Scientist: The target is a DUF2262 domain-containing protein from Acaryochloris, with this sequence: MDHDFLSEITRDGEDGIITIEYEGHTIDIRLISDGQPFGMALQLATEIIEQLPEYDVVAKNIIVNDLCDIYNNGWNEYDEVQADGSLKSVSHPPLTTTEFEQKFFLAGVNITGNTVVELFYDNSGLFWGHAVLVQSLNGSDFNTARAELLG

The starting minibinder is: GIIVAYIEFNKKTGIYKVPKPAKEILEKNGLSIHDVVDFYRENPEEIAKYAIVVDDDGIPRIKIVEVN

Computed backbone of the complex, before any changes:
């Protein structure tokens, strides 16, 4: 089961795409060789895919730790500018860490060589159209990974 | 440029929604939300998305960003 994806890799020059079903939706895993042999990205991608639920949990914990307070202290608030130019401030109630975590859904993965893993998350609109990225620069080791808002 | 915040416009109501972080970036650069709103009321685009973008010179500017 975990290795069935090896027979379905779509190559694009030095790179590749593995498409998997995850939690009821389709995720693309992009393998970027970056001047290395393709097997390097493939080996790292295989490790990530075989334990994807565990990496997803780790990444969501990083997202909560890095971004939950940022949401609750800024992105949950907005001004409505009425047609007459007047301002109305709106504030959504703070989310608990559990409620915040539940808004995130893994949307894609990039693997670059054997060193970079990037997990991209949909966030149910909490960050106004920004995607959320969790990036490891140490392969499958997420101990120093951080979460970022992307434009 | 790098997008730092999106803003929303509802064409049916004429209401703009500006998240607090976007408002703060505008204010730090001497801009008001009304500078954005007045511009777009004069030049509405039906399918445009609006964002604060930091250009290569480090200056935030309001730009239309296309959606798909």
């Amino acid at each position: 089961m975990d290795h069935d994806f090896l027979s379905e890799i779509t190559r694009d020059g030095e790179d590749g795409i593995i498409t998997i079903e995850y939690e009821g939706h389709t995720i693309d895993i992009r393998l970027i060789s970056d001047g290395q042999p393709f097997g390097m990205a493939l080996q790292l991608a295989t490790e990530i895919i075989e334990q994807l639920p565990e990496y997803d949990v780790v990444a969501k914990n990083i997202i909560v730790n890095d971004l939950c307070d940022i949401y609750n202290n800024g992105w949950n608030e907005y001004d409505e500018v009425q047609a007459d130019g007047s301002l109305k401030s709106v504030s959504h109630p703070p989310l608990t860490t559990t409620e915040f975590e539940q808004k995130f859904f893994l949307a894609g993965v990039n693997i670059t060589g054997n060193t970079v893993v990037e997990l991209f998350y949909d966030n149910s609109g909490l960050f106004w159209g920004h995607a959320v990225l969790v990036q490891s620069l140490n392969g499958s080791d997420f101990n120093t990974a951080r979460a970022e808002l992307l434009g | 440029g790098i997008i730092v915040a999106y803003i929303e416009f509802n064409k049916k109501t004429g209401i703009y929604k500006v998240p607090k972080p976007a408002k703060e970036i505008l204010e730090k650069n001497g801009l008001s939300i009304h500078d954005v709103v007045d511009f777009y009321r004069e030049n509405p685009e039906e399918i445009a998305k609006y964002a604060i973008v930091v250009d290569d010179d480090g200056i935030p500017r309001i730009k239309i960003v296309e959606v798909n």

Colleague: Every structure and effect we discuss comes from a computed prediction, and none is measured.

Scientist: Suppose the binder acquires isoleucine in place of Val4 and histidine in place of Pro21. Which way does binding move?

Colleague: Downward, by prediction. The backbone of Val4 hydrogen bonds to target His130, whereas isoleucine only grazes that residue. Pro21, in the binder's first helix, rests against target Gly74 and Trp75, and histidine keeps only Trp75. Binder Pro19 and Lys20 also lose touch with that loop. Either substitution could be responsible, and the starting design remains the incumbent.

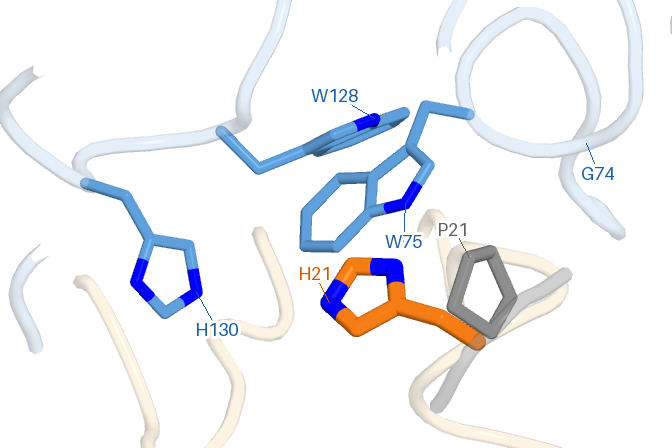
Histidine (orange) in place of binder Pro21 (gray), with target Gly74, Trp75, Trp128 and His130 in blue. Throughout, dashed lines are the polar contacts of just the one model drawn; a bond that most other predictions lack is treated as absent in the text.

Scientist: Is the mutant with proline in place of Lys17 a weaker or stronger partner?

Colleague: Weaker, the prediction suggests. Lys17, on the binder's second strand, lies against target Tyr78 and Trp128. The mutant cannot be placed reliably, but proline may both remove that packing and distort a strand that pairs with the target's backbone.

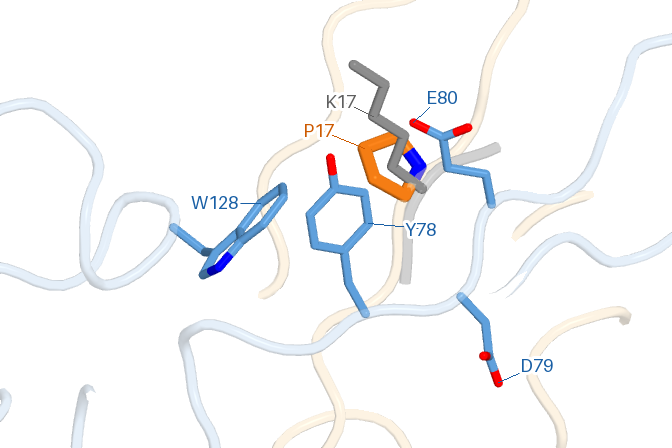
Proline in place of binder Lys17, with target Tyr78, Asp79, Glu80 and Trp128.

Scientist: Where does methionine in place of Pro21 belong: stronger binder, weaker binder or no change?

Colleague: Weaker binder, as modelled. How this mutant sits on the target is uncertain. My inference is that proline's compact, rigid ring suits both the start of the helix and the target's Gly74 and Trp75 better than a long, flexible chain does.

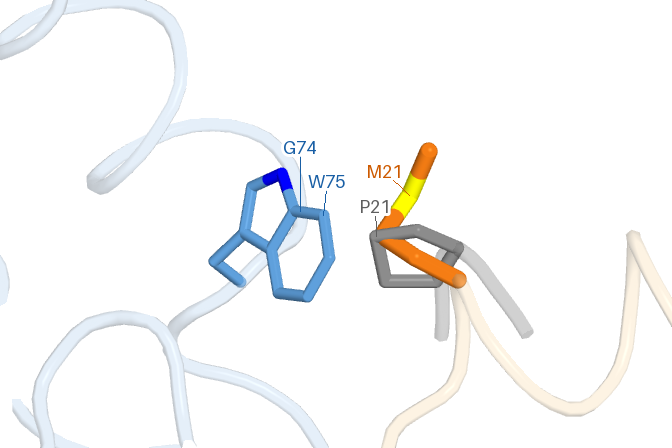
Methionine in place of binder Pro21, with target Gly74 and Trp75.

Scientist: How would you describe the impact of phenylalanine in place of Tyr6, serine in place of Glu8 and leucine in place of Pro19?

Colleague: Strongly negative, in the prediction. All the original residues touch target Trp128, with Tyr6 also meeting target Gly129 and His130, and Pro19 target Trp75. The mutant has no dependable bound arrangement. Disturbing so much around Trp128 is a plausible cause, though no single substitution can be blamed.

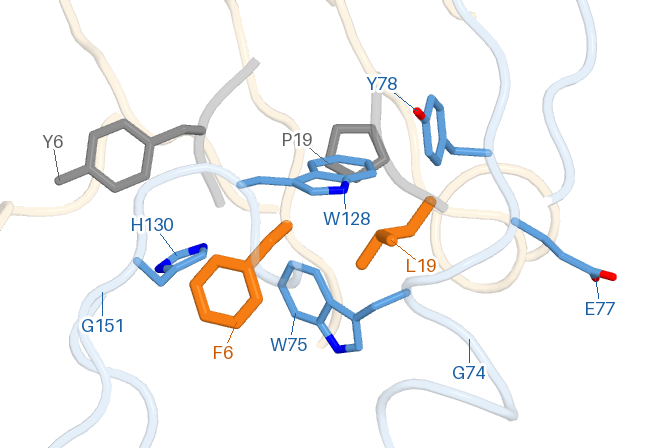
Leucine in place of binder Pro19 and phenylalanine in place of Tyr6, with target residues including Trp75, Trp128 and His130.

Scientist: Rate lysine in place of Tyr16 as positive, negative or null for affinity.

Colleague: Negative is the expectation. Tyr16 pairs its backbone with target Val81 and also leans against it. The lysine mutant's position is unresolved, but a charged, flexible side chain is probably a poorer cover for valine than an aromatic ring.

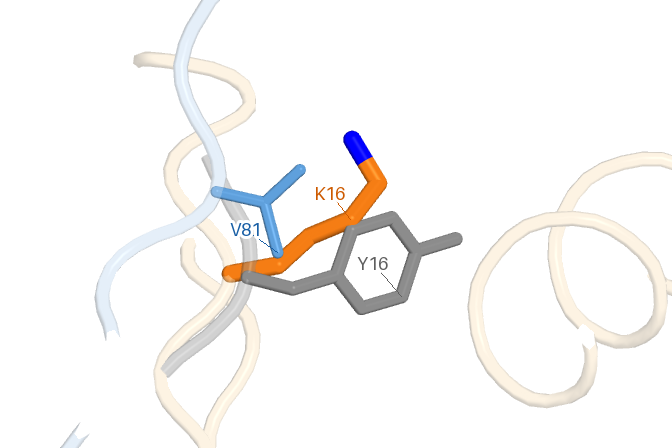
Lysine in place of binder Tyr16, with target Val81.

Scientist: If the incumbent takes threonine in place of Val4 and phenylalanine in place of Tyr16, where does binding go?

Colleague: Upward, by prediction. Threonine keeps the backbone hydrogen bond to target His130, and its hydroxyl adds one to the backbone of target Gly151. Phenylalanine preserves the pairing and packing with target Val81, so the tyrosine hydroxyl seems dispensable. Elsewhere, binder Lys17 gains target Glu80, while binder Ile3, Tyr6 and Arg41 lose contact with target Gly151, Trp128 and Ala83, respectively. The credit cannot be divided, and both substitutions enter the new incumbent.

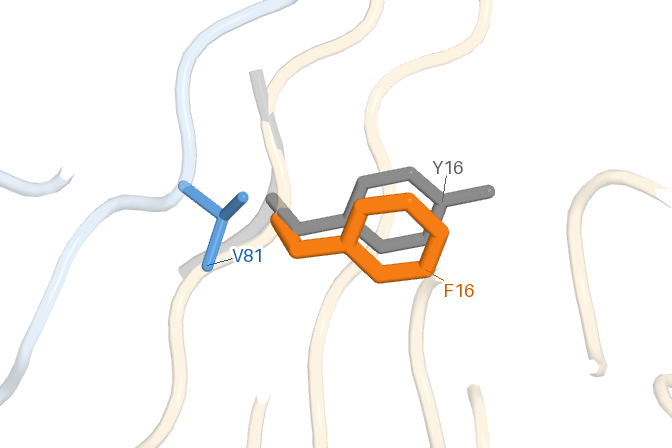
Phenylalanine in place of binder Tyr16, with target Val81.

Scientist: Is it a weaker or stronger partner with alanine in place of Tyr6, lysine in place of Glu8 and isoleucine in place of Pro19?

Colleague: Far weaker, as computed. In the incumbent, Tyr6 lies along target Gly129 and His130 and hydrogen bonds to the backbone of target Gly151. Binder Glu8 and Pro19 touch target Trp128, and the proline also meets target Trp75. No trustworthy complex emerges, so the lost aromatic ring, reversed charge and freed backbone all remain suspects.

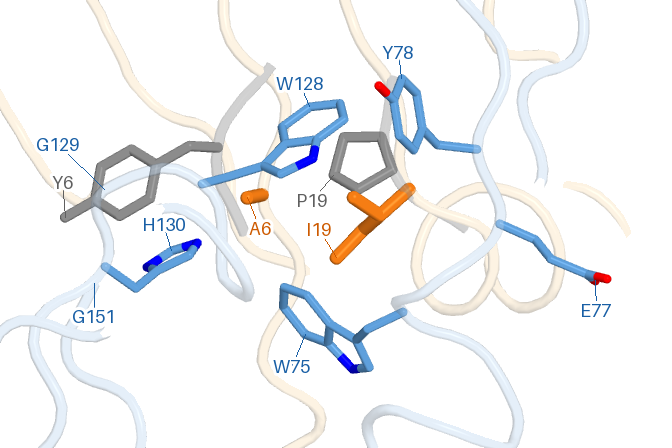
Isoleucine in place of binder Pro19 and alanine in place of Tyr6, with target residues including Trp75, Trp128 and His130.

Scientist: Sort tryptophan in place of Tyr6 with arginine in place of Pro21: stronger, weaker or unchanged?

Colleague: Predicted weaker. Tryptophan still covers target Gly129 and His130 but gives up the hydrogen bond to target Gly151. Arginine finds no lasting contact where proline met target Gly74 and Trp75, and binder Pro19 loses Trp75 too. That fits a preference for proline at 21, although the tryptophan may contribute.

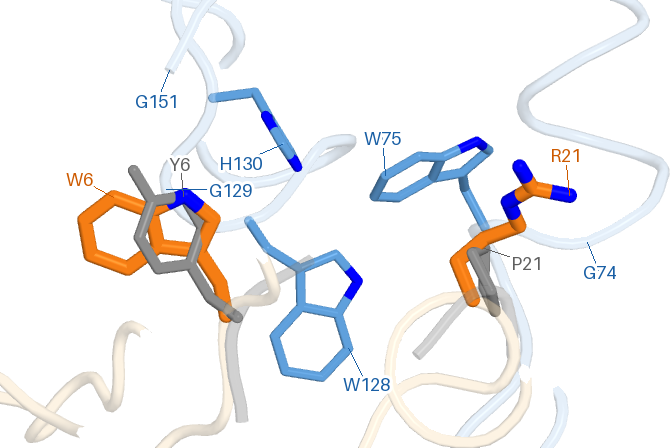
Tryptophan in place of binder Tyr6 and arginine in place of Pro21, with target residues including Gly74, Trp75, Gly129 and His130.

Scientist: What is the impact of valine in place of Thr4 together with alanine in place of Lys20?

Colleague: Negative, as modelled. Valine loses threonine's hydrogen bonds to target His130 and Gly151. Alanine keeps the backbone pairing and packing with target Glu77, but it cannot form lysine's salt bridge there and no longer reaches target Gly74. Binder Arg41 also loses its bond to the backbone of target Gln82. Polar contacts disappear at both substituted sites, so either could matter.

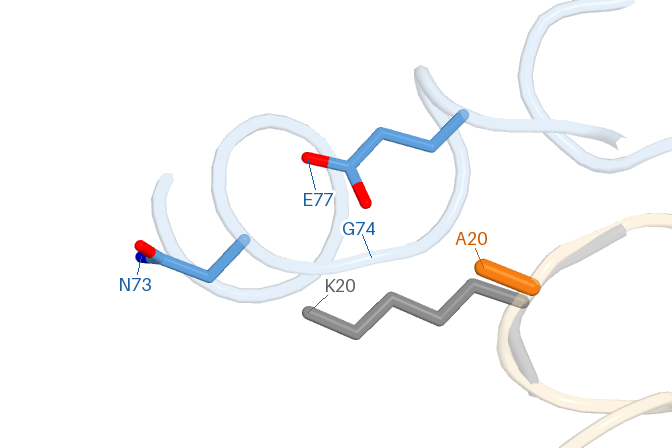
Alanine in place of binder Lys20, with target Asn73, Gly74 and Glu77.

Scientist: Is asparagine in place of Tyr6 positive, negative or null for affinity?

Colleague: About null, by prediction. The ring's contacts with target Gly129, His130 and Gly151 give way to a hydrogen bond with the backbone of target Trp128, and binder Pro19 slips off target Trp75. A small amide apparently serves about as well as the ring. The incumbent keeps its tyrosine.

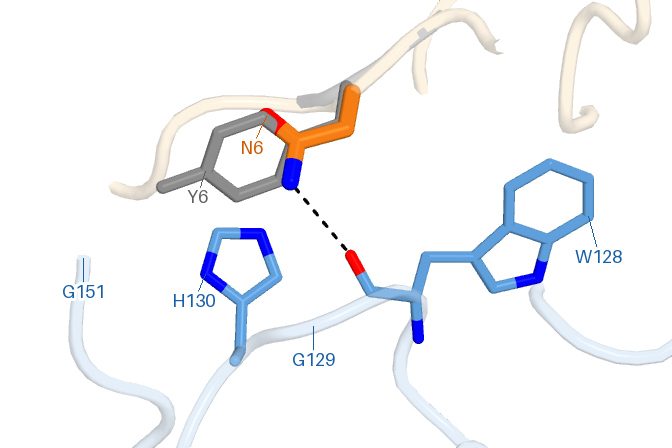
Asparagine in place of binder Tyr6, with target Trp128, Gly129, His130 and Gly151.

Scientist: Imagine histidine in place of Tyr6 and leucine in place of Val18. Which way does binding move?

Colleague: Downward, in the prediction. Histidine loses the bond to target Gly151, yet bonds to the backbone of target Trp128 and nestles along that loop. Leucine retains valine's backbone pairing with target Asp79. Farther off, binder Ile15 and Arg41 lose target Gln82, and binder Ile33 loses Asp79. The bulkier leucine might shift its neighbours, but its effect is not isolated.

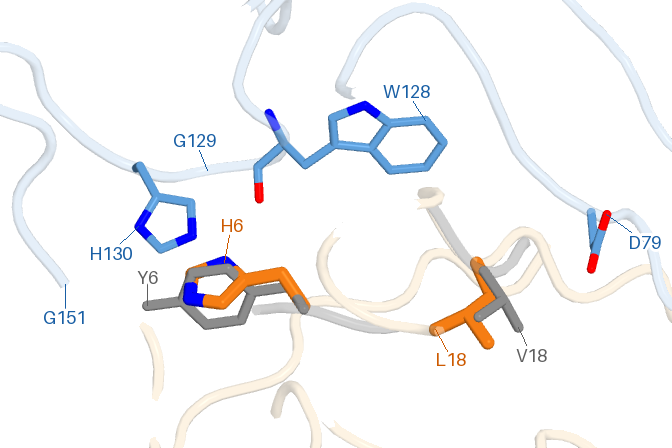
Histidine in place of binder Tyr6 and leucine in place of Val18, with target residues including Asp79, Trp128 and His130.

Scientist: Do leucine in place of Phe16 and serine in place of His34 make a weaker or stronger partner?

Colleague: A much weaker one, as computed. Leucine maintains the pairing and packing with target Val81. His34, in the binder's second helix, rests on target Leu87, whereas serine holds no stable contact. Binder Ile15 and Arg41 again lose target Gln82. Smaller side chains may leave this hydrophobic patch poorly covered, though I cannot say which substitution costs more.

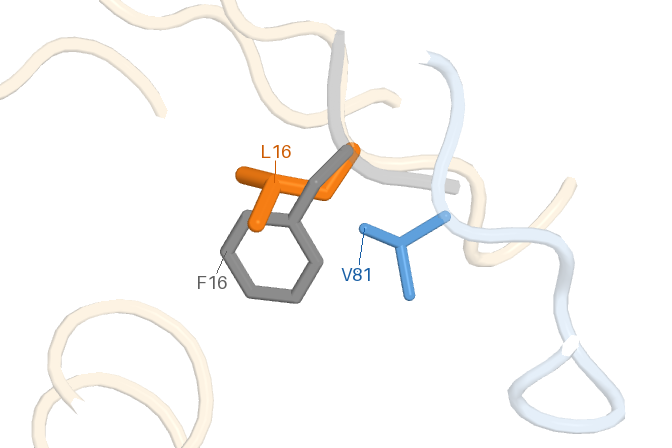
Leucine in place of binder Phe16, with target Val81.

Scientist: Take asparagine in place of Tyr6, glutamine in place of Asn29 and proline in place of Lys63. Stronger binder, weaker binder or no change?

Colleague: Predicted stronger. Asparagine again trades the ring's contacts for a bond to the backbone of target Trp128. Binder positions 29 and 63 have no persistent target contact before or after. Binder Ala5 now meets target Trp75 as Pro19 leaves it, binder Thr4 settles against target His130, and binder Arg41 bonds to the backbone of target Val81. Since asparagine alone is neutral, one or both of the others probably help indirectly, perhaps by adjusting the fold. All three join the incumbent.

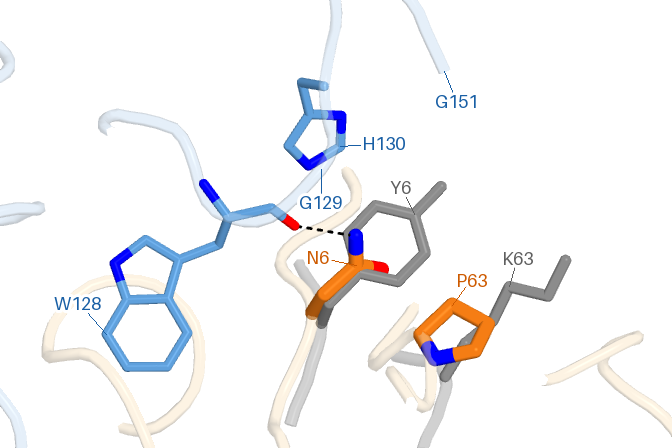
Asparagine in place of binder Tyr6 and proline in place of Lys63, with target Trp128, Gly129, His130 and Gly151.

Scientist: How would you describe the impact of tyrosine in place of Phe9?

Colleague: Negligible, as modelled. Neither ring engages the target steadily from this spot on the binder's first strand, so the added hydroxyl presumably has nothing to offer the interface. The incumbent stands.

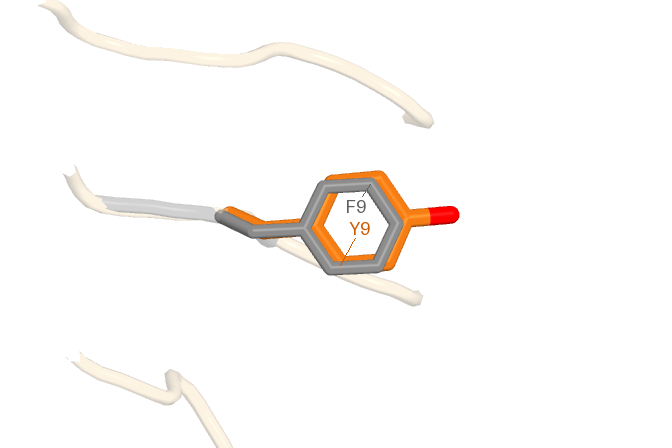
Tyrosine in place of binder Phe9, with no target residue near enough to show.

Scientist: Rate serine in place of Lys17 plus histidine in place of Pro21: positive, negative or null?

Colleague: Negative for predicted affinity. Serine still touches target Tyr78 and Trp128, though it has less surface to offer than lysine. Histidine again keeps target Trp75 while losing Gly74, and binder Ala5 loses Trp75. This agrees with the earlier mutants at both positions without separating their effects.

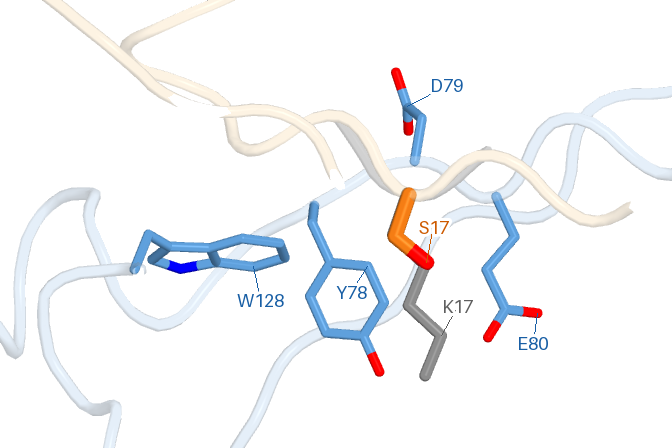
Serine in place of binder Lys17, with target Tyr78, Asp79, Glu80 and Trp128.

Scientist: If the incumbent acquires alanine in place of Pro60, which direction does binding take?

Colleague: Upward, by prediction. Neither residue makes sustained contact with the target from the binder's fourth strand. However, the backbone of binder Asn6 gains a hydrogen bond to target His130, while binder Arg61 leaves target Trp128. Removing proline may let the strand relax, but the contacts alone do not explain the gain. Ala60 is carried forward.

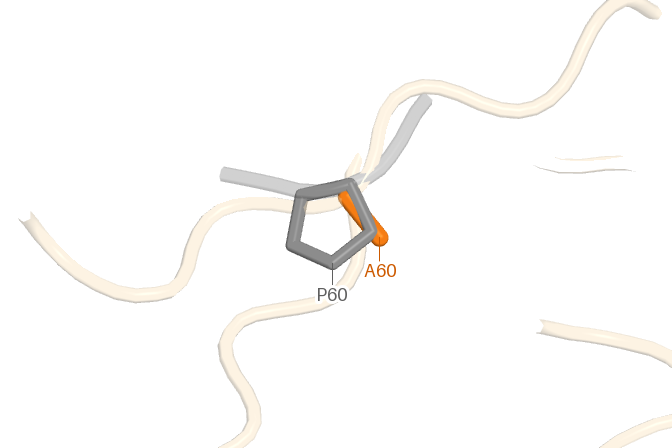
Alanine in place of binder Pro60, with no target residue near enough to show.

Scientist: Is the mutant with arginine in place of Thr4 and histidine in place of Pro21 a weaker or stronger partner?

Colleague: Weaker, the prediction suggests. Thr4 now simply rests against target His130, whereas Arg4 bonds to it through the backbone and also bonds to and touches target Gly151. Binder Lys20 gains a salt bridge to target Glu77, absent in this incumbent. But histidine loses target Gly74, binder Ala5 loses target Trp75, and binder Asn6 loses its bond to His130. The added polar contacts apparently fail to offset those losses.

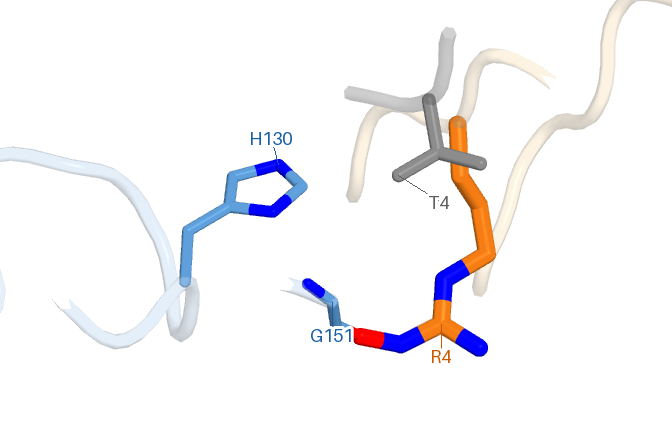
Arginine in place of binder Thr4, with target His130 and Gly151.

Scientist: Which design is best overall?

Colleague: The incumbent, carrying Thr4, Asn6, Phe16, Gln29, Ala60 and Pro63. It is predicted to bind far better than the start, with a confidently modelled interface. Its sequence is: GIITANIEFNKKTGIFKVPKPAKEILEKQGLSIHDVVDFYRENPEEIAKYAIVVDDDGIARIPIVEVN

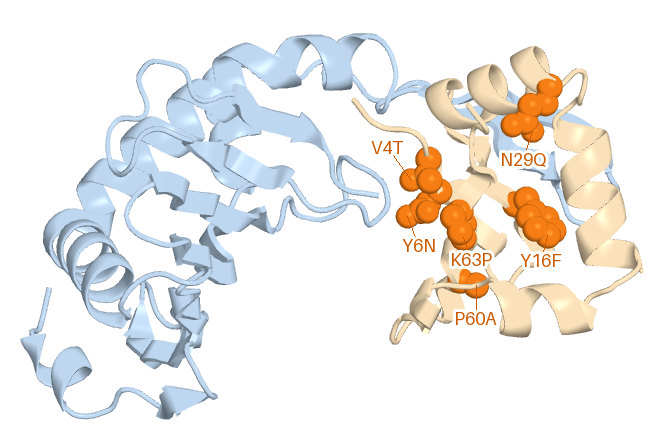
The final complex, with the target pale blue, the binder pale orange and side chains that differ from the start as orange spheres.

Scientist: What does this target want from a binder?

Colleague: The predictions favor backbone pairing from binder positions 16, 18 and 20 to target Val81, Asp79 and Glu77. Along that stretch they favor an aromatic ring at 16, lysine's long chain at 17 against target Tyr78 and Trp128, and proline at 21 against target Gly74 and Trp75. In the best design, binder Lys23 also forms a salt bridge with target Asp79, and binder Arg41 bonds to the target backbone from Val81 to Ala83.

Beside the target loop from Trp128 to His130, small polar residues suit binder positions 4 and 6, and no ring is needed at 6. Residues outside the interface can matter too, as alanine at 60 shows.

The predictions discourage proline at 17, lysine at 16 and every tested replacement of Pro21. They also support keeping binder Glu8, Val18, Pro19, Lys20 and His34, though less certainly, because those change only alongside other substitutions.